Substitutions in a nanobody designed against a Hyphomicrobiales RNA-binding protein

The nanobody covers a surface of strands and adjoining loops on an RNA-binding protein from Hyphomicrobiales. Valine and leucine side chains on the strands offer a nonpolar patch, bordered by an asparagine-glycine turn and by charged residues of both signs.

Target sequence, possibly one domain of the protein: MGRRGSSREPDAGDSGGLDTLRLDKWIWFARFQRAREACAELVRKGHVRVNGRRVTQPGSVVRIGDVLTLALPGETRVVEVISLAERREGSEAAAMLYRILESSSRQGRKND

Starting nanobody: EVQLVESGGGLVQAGGSLRLSCVASGISSDLTHAAWYRQPPGNERDWVATIMDDRIFYADSVKGRFTVSRDNAKNTLYLQMNSLEPEDTATYYCWDYERRIWGQGTLVTVSS

Backbone model:
């Protein structure tokens, strides 16, 4: 993203070349669900879209720059992935993994 | 093979308006999942707006001043920029979420 043709810069070493993360892990690290199993089930049930396409394999990859649509209980969240993580951390760190594009599902009814 | 070409940039006075275009060419070139980003001089690329099918999302800094629209028959995404401020000076880029490609950028300069 900071460079003209890439949404992510390569790291210095070959081991730092992991540019992807499992979709269910990322959702869990970002704290959209409390349990990792719930994140995998959210994906299996077809409640997650990656760049507009429904994804049902929890092990599908996610990359920096992807847009996820998450159909959560009571709301839909649209987020852009801005970072990948190696572990689940606290709420502030989790919120730094993404940019919210839409945080509420009330858009069509809000005018009242 | 598949290319995004931005155009419509230029020099404009503060308070003015500009309309940018992003034309997709090549195989399967609809822009149903696309975004506008901008890179101010000496800074990183910032998100401006995203279109996902019929849903459009805007960064807070441009909401109410910028409008995205799409002409699917021409495979063209537009960014109408009104009430421009010097802080809007940047190279504006189009991003295709599905193909993960950038356009070449078009420079917008807003003078005081």
């Amino acid at each position: 993203m900071g460079r003209r043709g890439s949404s992510r810069e390569p790291d210095a070493g070959d081991s730092g070349g992991l540019d992807t993360l499992r979709l269910d892990k990322w959702i869990w690290f970002a704290r959209f669900q409390r349990a990792r199993e719930a994140c995998a089930e959210l994906v299996r049930k077809g409640h997650v879209r990656v760049n507009g396409r429904r994804v049902t394999q929890p092990g599908s990859v996610v990359r920096i720059g992807d847009v996820l649509t998450l159909a959560l209980p009571g709301e839909t969240r649209v987020v852009e992935v801005i970072s990948l993580a190696e572990r689940r951390e606290g709420s502030e760190a989790a919120a730094m993994l993404y940019r919210i594009l839409e945080s509420s599902s009330r858009q069509g009814r809000k005018n009242d | 093979e598949v290319q995004l070409v931005e155009s419509g940039g230029g020099l404009v006075q503060a308070g003015g308006s500009l309309r940018l275009s992003c034309v997709a060419s090549g195989i399967s070139s609809d822009l149903t999942h696309a975004a506008w980003y901008r890179q101010p001089p000496g800074n990183e690329r910032d998100w401006v707006a995203t279109i996902m099918d019929d849903r459009i999302f805007y960064a807070d800094s441009v909401k109410g001043r910028f409008t995205v629209s799409r002409d699917n028959a021409k495979n063209t995404l537009y960014l109408q920029m009104n009430s421009l401020e010097p802080e809007d000076t940047a190279t504006y880029y189009c991003w295709d979420y599905e193909r993960r490609i950038w356009g070449q950028g078009t420079l917008v300069t807003v003078s005081s």

All structures and effects described here come from computer prediction, and none has been confirmed by experiment. Residues are numbered sequentially along each chain, without an antibody numbering scheme. Every substitution is in the nanobody, and each mutant is built from and compared with the reference, the best design up to that point.

R100L replaces a CDR3 arginine that forms a salt bridge with target D66, hydrogen-bonds to the backbone of target I64 and lies against the like-charged target R63. Computed binding goes down, and the mutant has no reliable placement. Leucine can supply neither polar interaction, which probably outweighs any relief of charge repulsion.

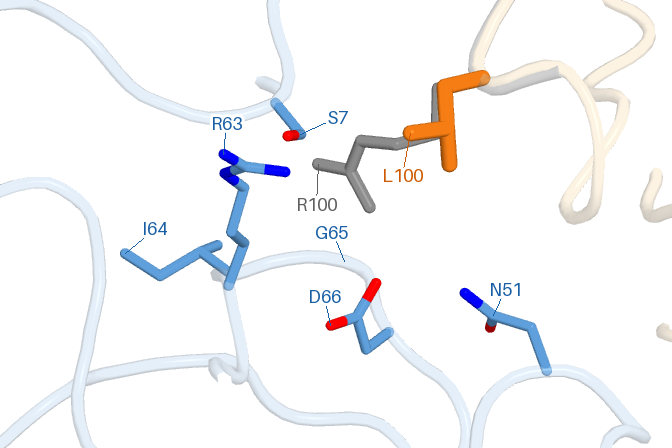
R100L overlaid on the earlier pose near target R63, I64 and D66, with the old side chain gray, the new one orange and target residues blue. Each close-up shows one of several predicted models, with close polar atoms joined by dashes; only those that persist from model to model count as bonds in the text.

F57M alters a CDR2 ring that rests on target V78 and E102. Computed binding stays about level. In a shifted pose, methionine keeps both contacts and adds target L101, while nanobody R55 reaches target V78. A flexible nonpolar chain seems an adequate stand-in for the ring.

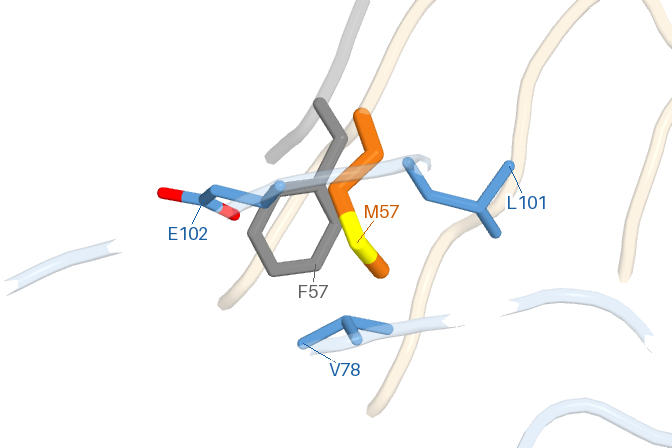
F57M with target V78, L101 and E102.

H33N changes a CDR1 histidine that hydrogen-bonds to the backbone of target N51 and touches target G52. Computed binding goes up sharply, and this mutant becomes the reference. The pose adjusts, and asparagine keeps the hydrogen bond without the G52 contact. The smaller donor may fit the turn more comfortably.

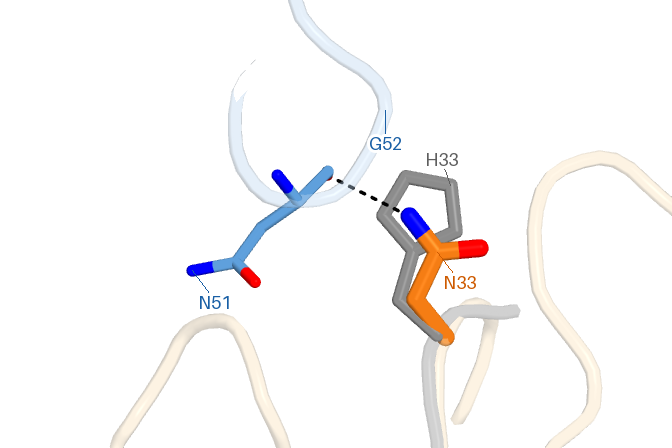
H33N with target N51 and G52, the old binder overlaid on the new pose.

R100L is tried on this new reference, where the arginine retains its earlier partners and also bonds to the backbone of target D11. Computed binding goes down steeply, leaving no dependable pose. N33 evidently cannot make up for the arginine's polar links.

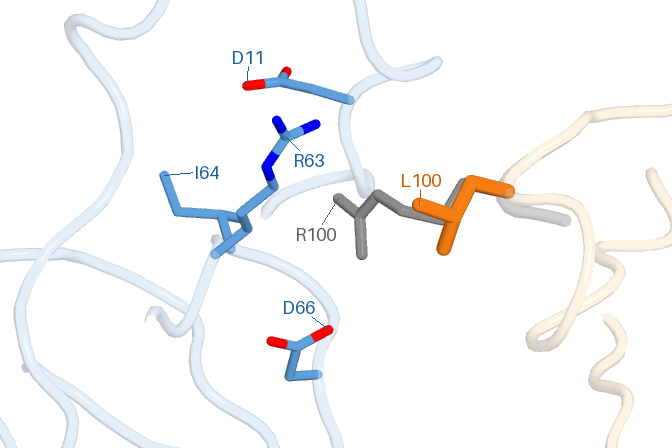
R100L overlaid on the earlier pose near target D11, R63, I64 and D66.

F57Y adds a hydroxyl to the ring, which now lies on target V78, L101 and E102. Computed binding goes up, and Y57 is carried forward. The pose shifts but the same three partners remain, so the contacts do not explain the gain.

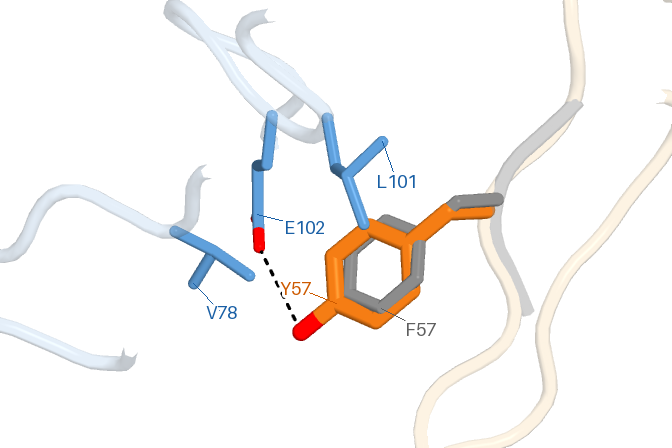
F57Y with target V78, L101 and E102.

M52F acts on a CDR2 methionine nestled against target N51, G52 and V67. The result is a large drop in computed binding, with no trustworthy pose. A rigid ring may be hard to accommodate among the neighbors it has in this reference.

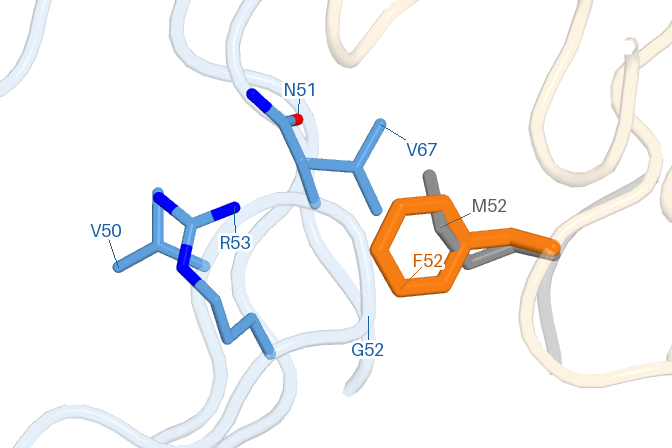
M52F overlaid on the earlier pose near target N51, G52 and V67.

N33G+M52R+Y97Q+R100P replaces the hydrogen-bond donor to target N51, two residues that cover target N51 and V67, and the salt-bridge partner of target D66. Computed binding goes down heavily, and the complex is not placed with confidence. Several interactions are removed together, so no single substitution can be blamed.

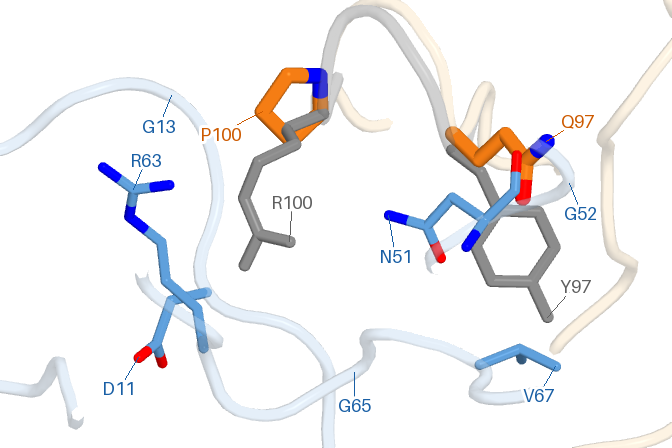
R100P and Y97Q overlaid on the earlier pose near target N51, R63 and V67.

N33D turns the amide that bonds to the backbone of target N51 into a carboxylate. Computed binding falls a long way, and no convincing pose emerges. Aspartate has nearly the same shape but cannot donate a side-chain hydrogen bond, which suggests that donation matters here.

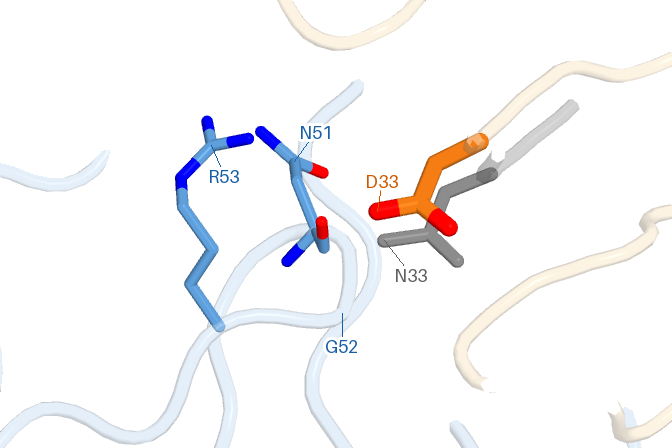
N33D with target N51, G52 and R53.

W95M replaces a tryptophan at the base of CDR3 that touches P10 and A12 in the target's N-terminal segment. Computed binding goes down sharply, with the placement left uncertain. The large ring may matter through those contacts or by supporting the nanobody's own loop.

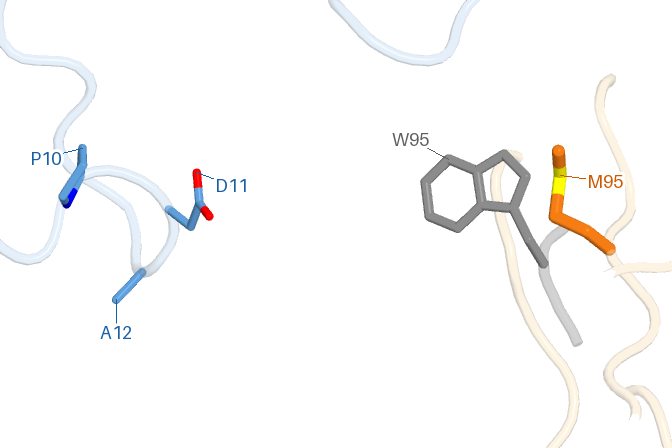
W95M with target P10, D11 and A12.

T50I+M52F+D53G+E98D combines three CDR2 substitutions with one in CDR3. Beforehand, T50 and E98 have no stable contact, M52 covers target N51, G52 and V67, and D53 grazes target R49, G52 and T69. Computed binding goes up, and all four enter the reference. F52 takes over the methionine's partners, I50 brushes target V67 and L101, G53 makes no lasting contact, and D98 pairs with target R53.

As the pose shifts, framework D46 gains a salt bridge to target R99. Nanobody Y37 loses its hydrogen bond to target E80, W47 leaves target R99, and Y57 leaves target L101. Since M52F alone is harmful, its companions may make room for the ring, though none can be credited individually.

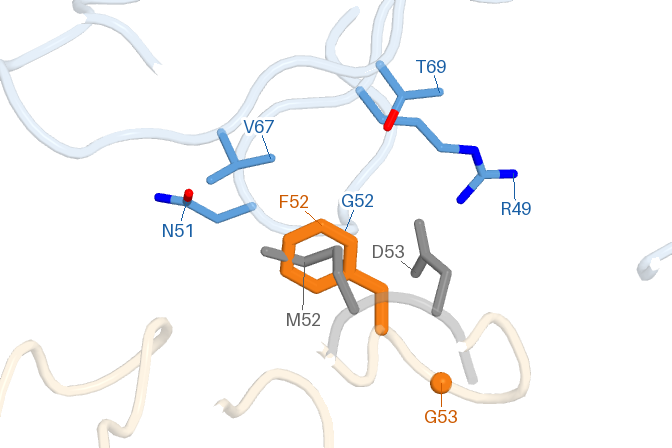
M52F and D53G with target R49, N51, G52, V67 and T69.

Y97E puts an acid in place of the CDR3 ring lying on target N51 and V67. Computed binding goes down. The nanobody adopts a different pose, in which glutamate touches target R53 and forms a salt bridge and backbone hydrogen bonds with target R54. These links apparently do not repay the loss of the original packing.

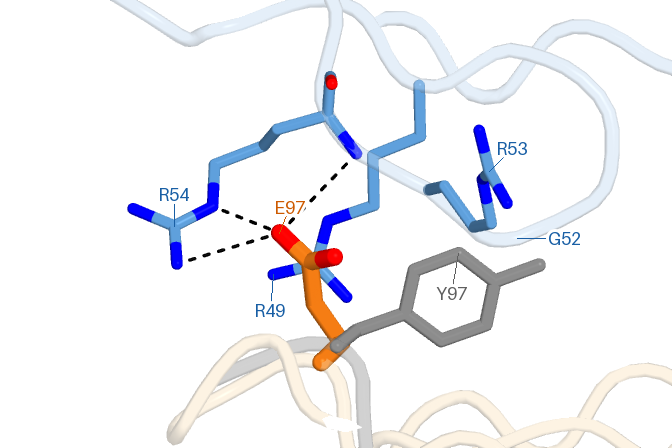
Y97E with target R53 and R54, the old binder overlaid on the new pose.

R55D reverses the charge of a CDR2 arginine that sits against the like-charged target R49. Computed binding is essentially unchanged, so R55 stays. The pose shifts and aspartate finds no steady partner, suggesting that this position contributes little on balance.

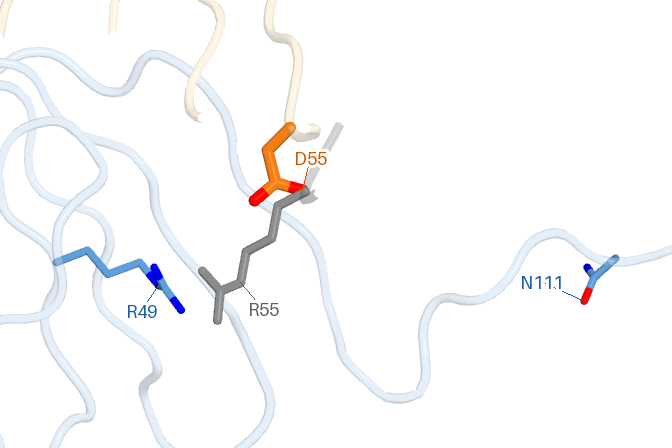
R55D with target R49 and N111.

I50N makes a polar residue of the isoleucine that lightly touches target V67 and L101. Computed binding goes down markedly. Asparagine makes the same faint contacts in a shifted pose, so they do not account for the loss. An amide may be costly beside this nonpolar patch, or may unsettle CDR2.

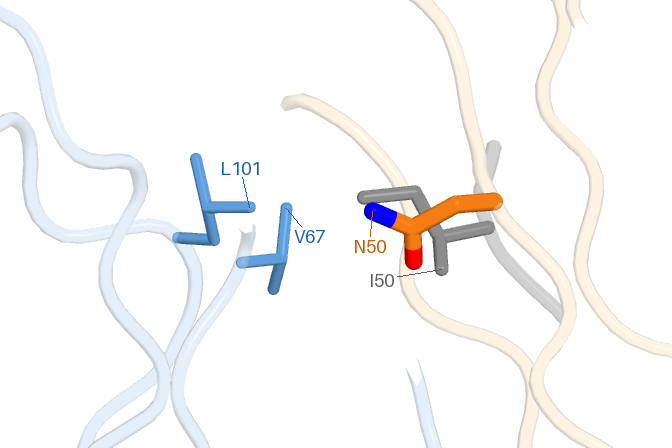
I50N with target V67 and L101.

Y97F removes the hydroxyl from the ring on target N51 and V67. Computed binding holds roughly steady, and the reference keeps Y97. Phenylalanine retains both contacts despite a shift in pose, implying that the ring does most of the work.

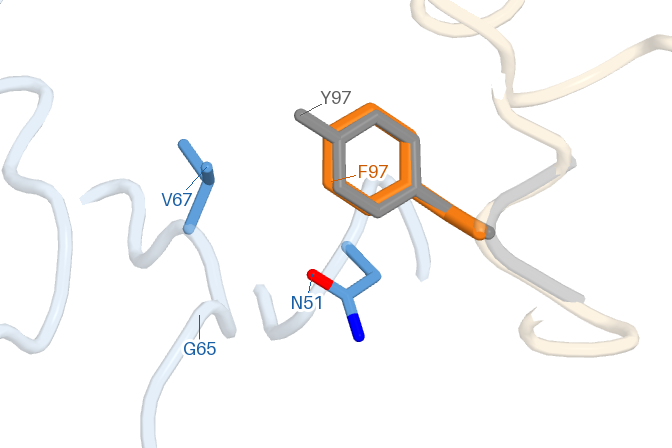
Y97F with target N51, G65 and V67.

I50L+F52L+R55A+D98E alters the two CDR2 residues near target V67, the arginine beside target R49 and the partner of target R53. Computed binding goes down. In the shifted pose, both leucines meet target V67 and E98 preserves the salt bridge, but L52 touches target N51 without reaching G52, and A55 has no stable contact. Thinner coverage of the turn is one possible cause among these changes.

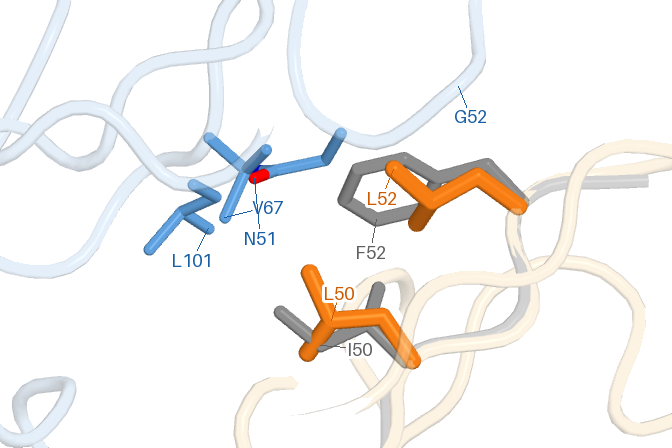
F52L and I50L with target N51, G52, V67 and L101, the old binder overlaid on the new pose.

N33S+I50L+F52S+D98V changes both the donor and the CDR2 ring at target N51, the light contact with target V67 and L101, and the acid paired with target R53. Computed binding drops steeply, and no credible pose is found. The two serines offer less surface and valine cannot form a salt bridge, but their shares of the loss are unknown.

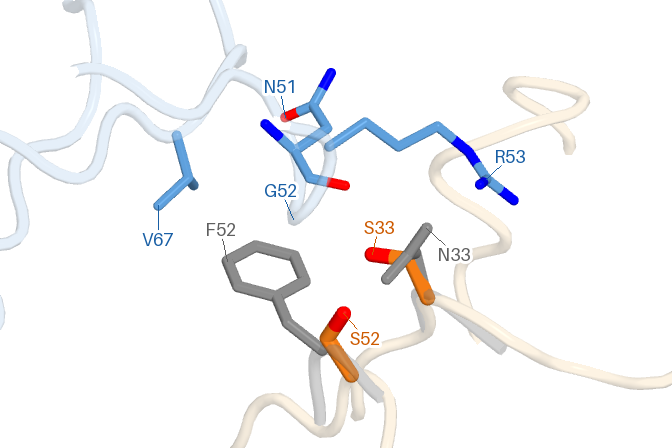
F52S and N33S overlaid on the earlier pose near target N51, G52, R53 and V67.

F52S+R55Q+Y57H+Y97R replaces the two rings over target N51 and V67, the arginine at target R49 and the ring on target V78 and E102. Computed binding goes down by a wide margin. The pose shifts, and S52, H57 and R97 hydrogen-bond to target G52, E102 and N51 respectively, while Q55 skims target T69. Nanobody Y37 and R100 also regain hydrogen bonds, but the salt bridges to target R53 and D66 disappear. Extra hydrogen bonds seem a poor exchange for aromatic packing and ion pairs.

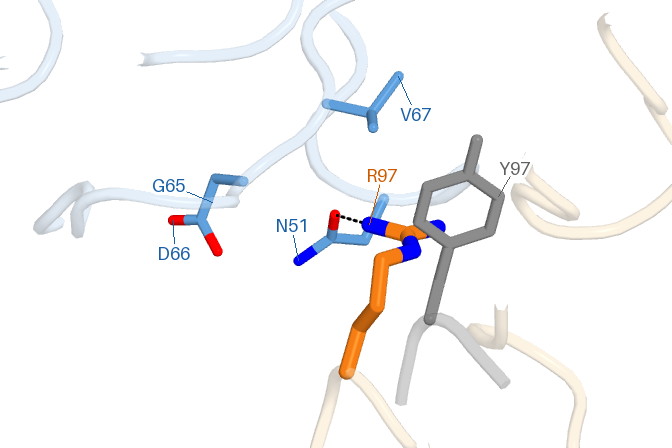
Y97R with target N51, G65, D66 and V67.

N33V places a branched nonpolar side chain where asparagine touches target N51 and bonds to its backbone. Computed binding goes far down. The pose moves and valine rests on target R53 instead, consistent with a need for a donor at the turn.

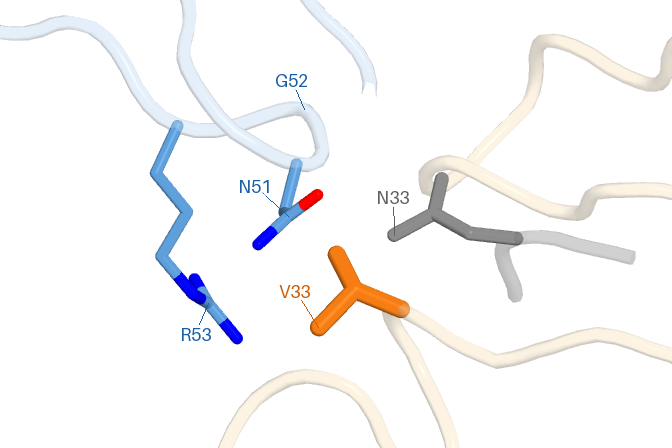
N33V with target N51, G52 and R53.

N33I+R55K+Y97I+R100F replaces the donor to target N51, the arginine at target R49, the ring on target N51 and V67, and the partner of target D66. Computed binding again goes down sharply, without a reliable pose. No cause is isolated, although nonpolar residues at nanobody positions 33 and 100 are also harmful singly.

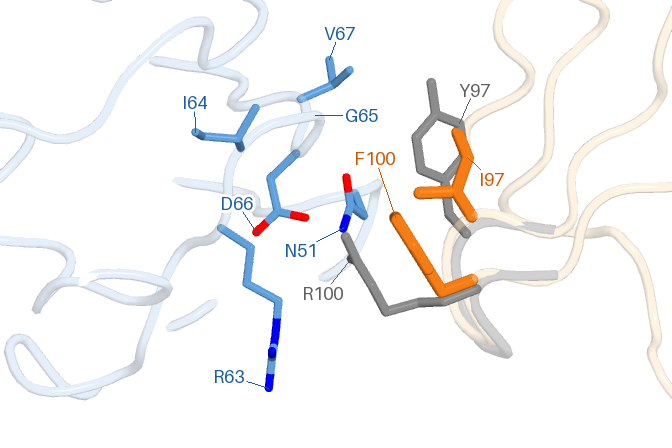
R100F and Y97I overlaid on the earlier pose near target N51, R63, D66 and V67.

The best design overall carries H33N+T50I+M52F+D53G+F57Y+E98D. Its computed binding is far above that of the starting nanobody, and its interface is predicted with confidence.

Final nanobody: EVQLVESGGGLVQAGGSLRLSCVASGISSDLTNAAWYRQPPGNERDWVAIIFGDRIYYADSVKGRFTVSRDNAKNTLYLQMNSLEPEDTATYYCWDYDRRIWGQGTLVTVSS

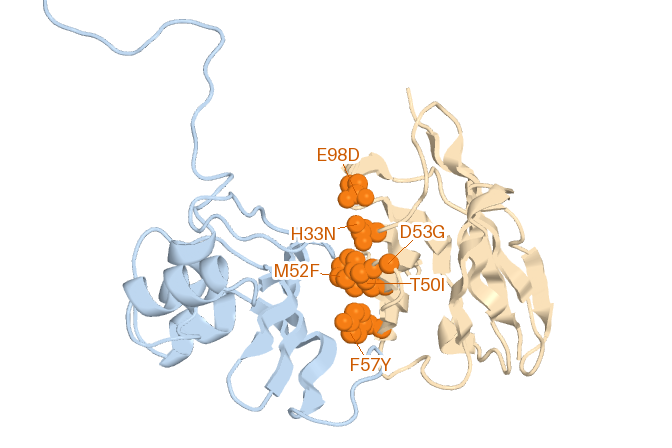
The whole final complex, with the target pale blue, the nanobody pale orange and side chains that differ from the start as orange spheres.

The predictions favor a binder that grips the target's N51-G52 turn and covers the neighboring V67. Nanobody position 33 does best with a small neutral donor to the N51 backbone, namely asparagine. Position 97 suits either aromatic ring tested, while phenylalanine at 52 is favored only in the company of I50, G53 and D98. Nonpolar isoleucine is preferred to asparagine at 50, tyrosine does best at 57 over target V78 and E102, and W95 is worth keeping.

Around this core, the favored design pairs R100 with target D66, D98 with target R53 and framework D46 with target R99, whereas position 55 tolerates either charge. The predictions argue against acidic or nonpolar residues at 33, against losing the arginine at 100, and against trading the rings over target V67 for polar side chains, even when these make new hydrogen bonds.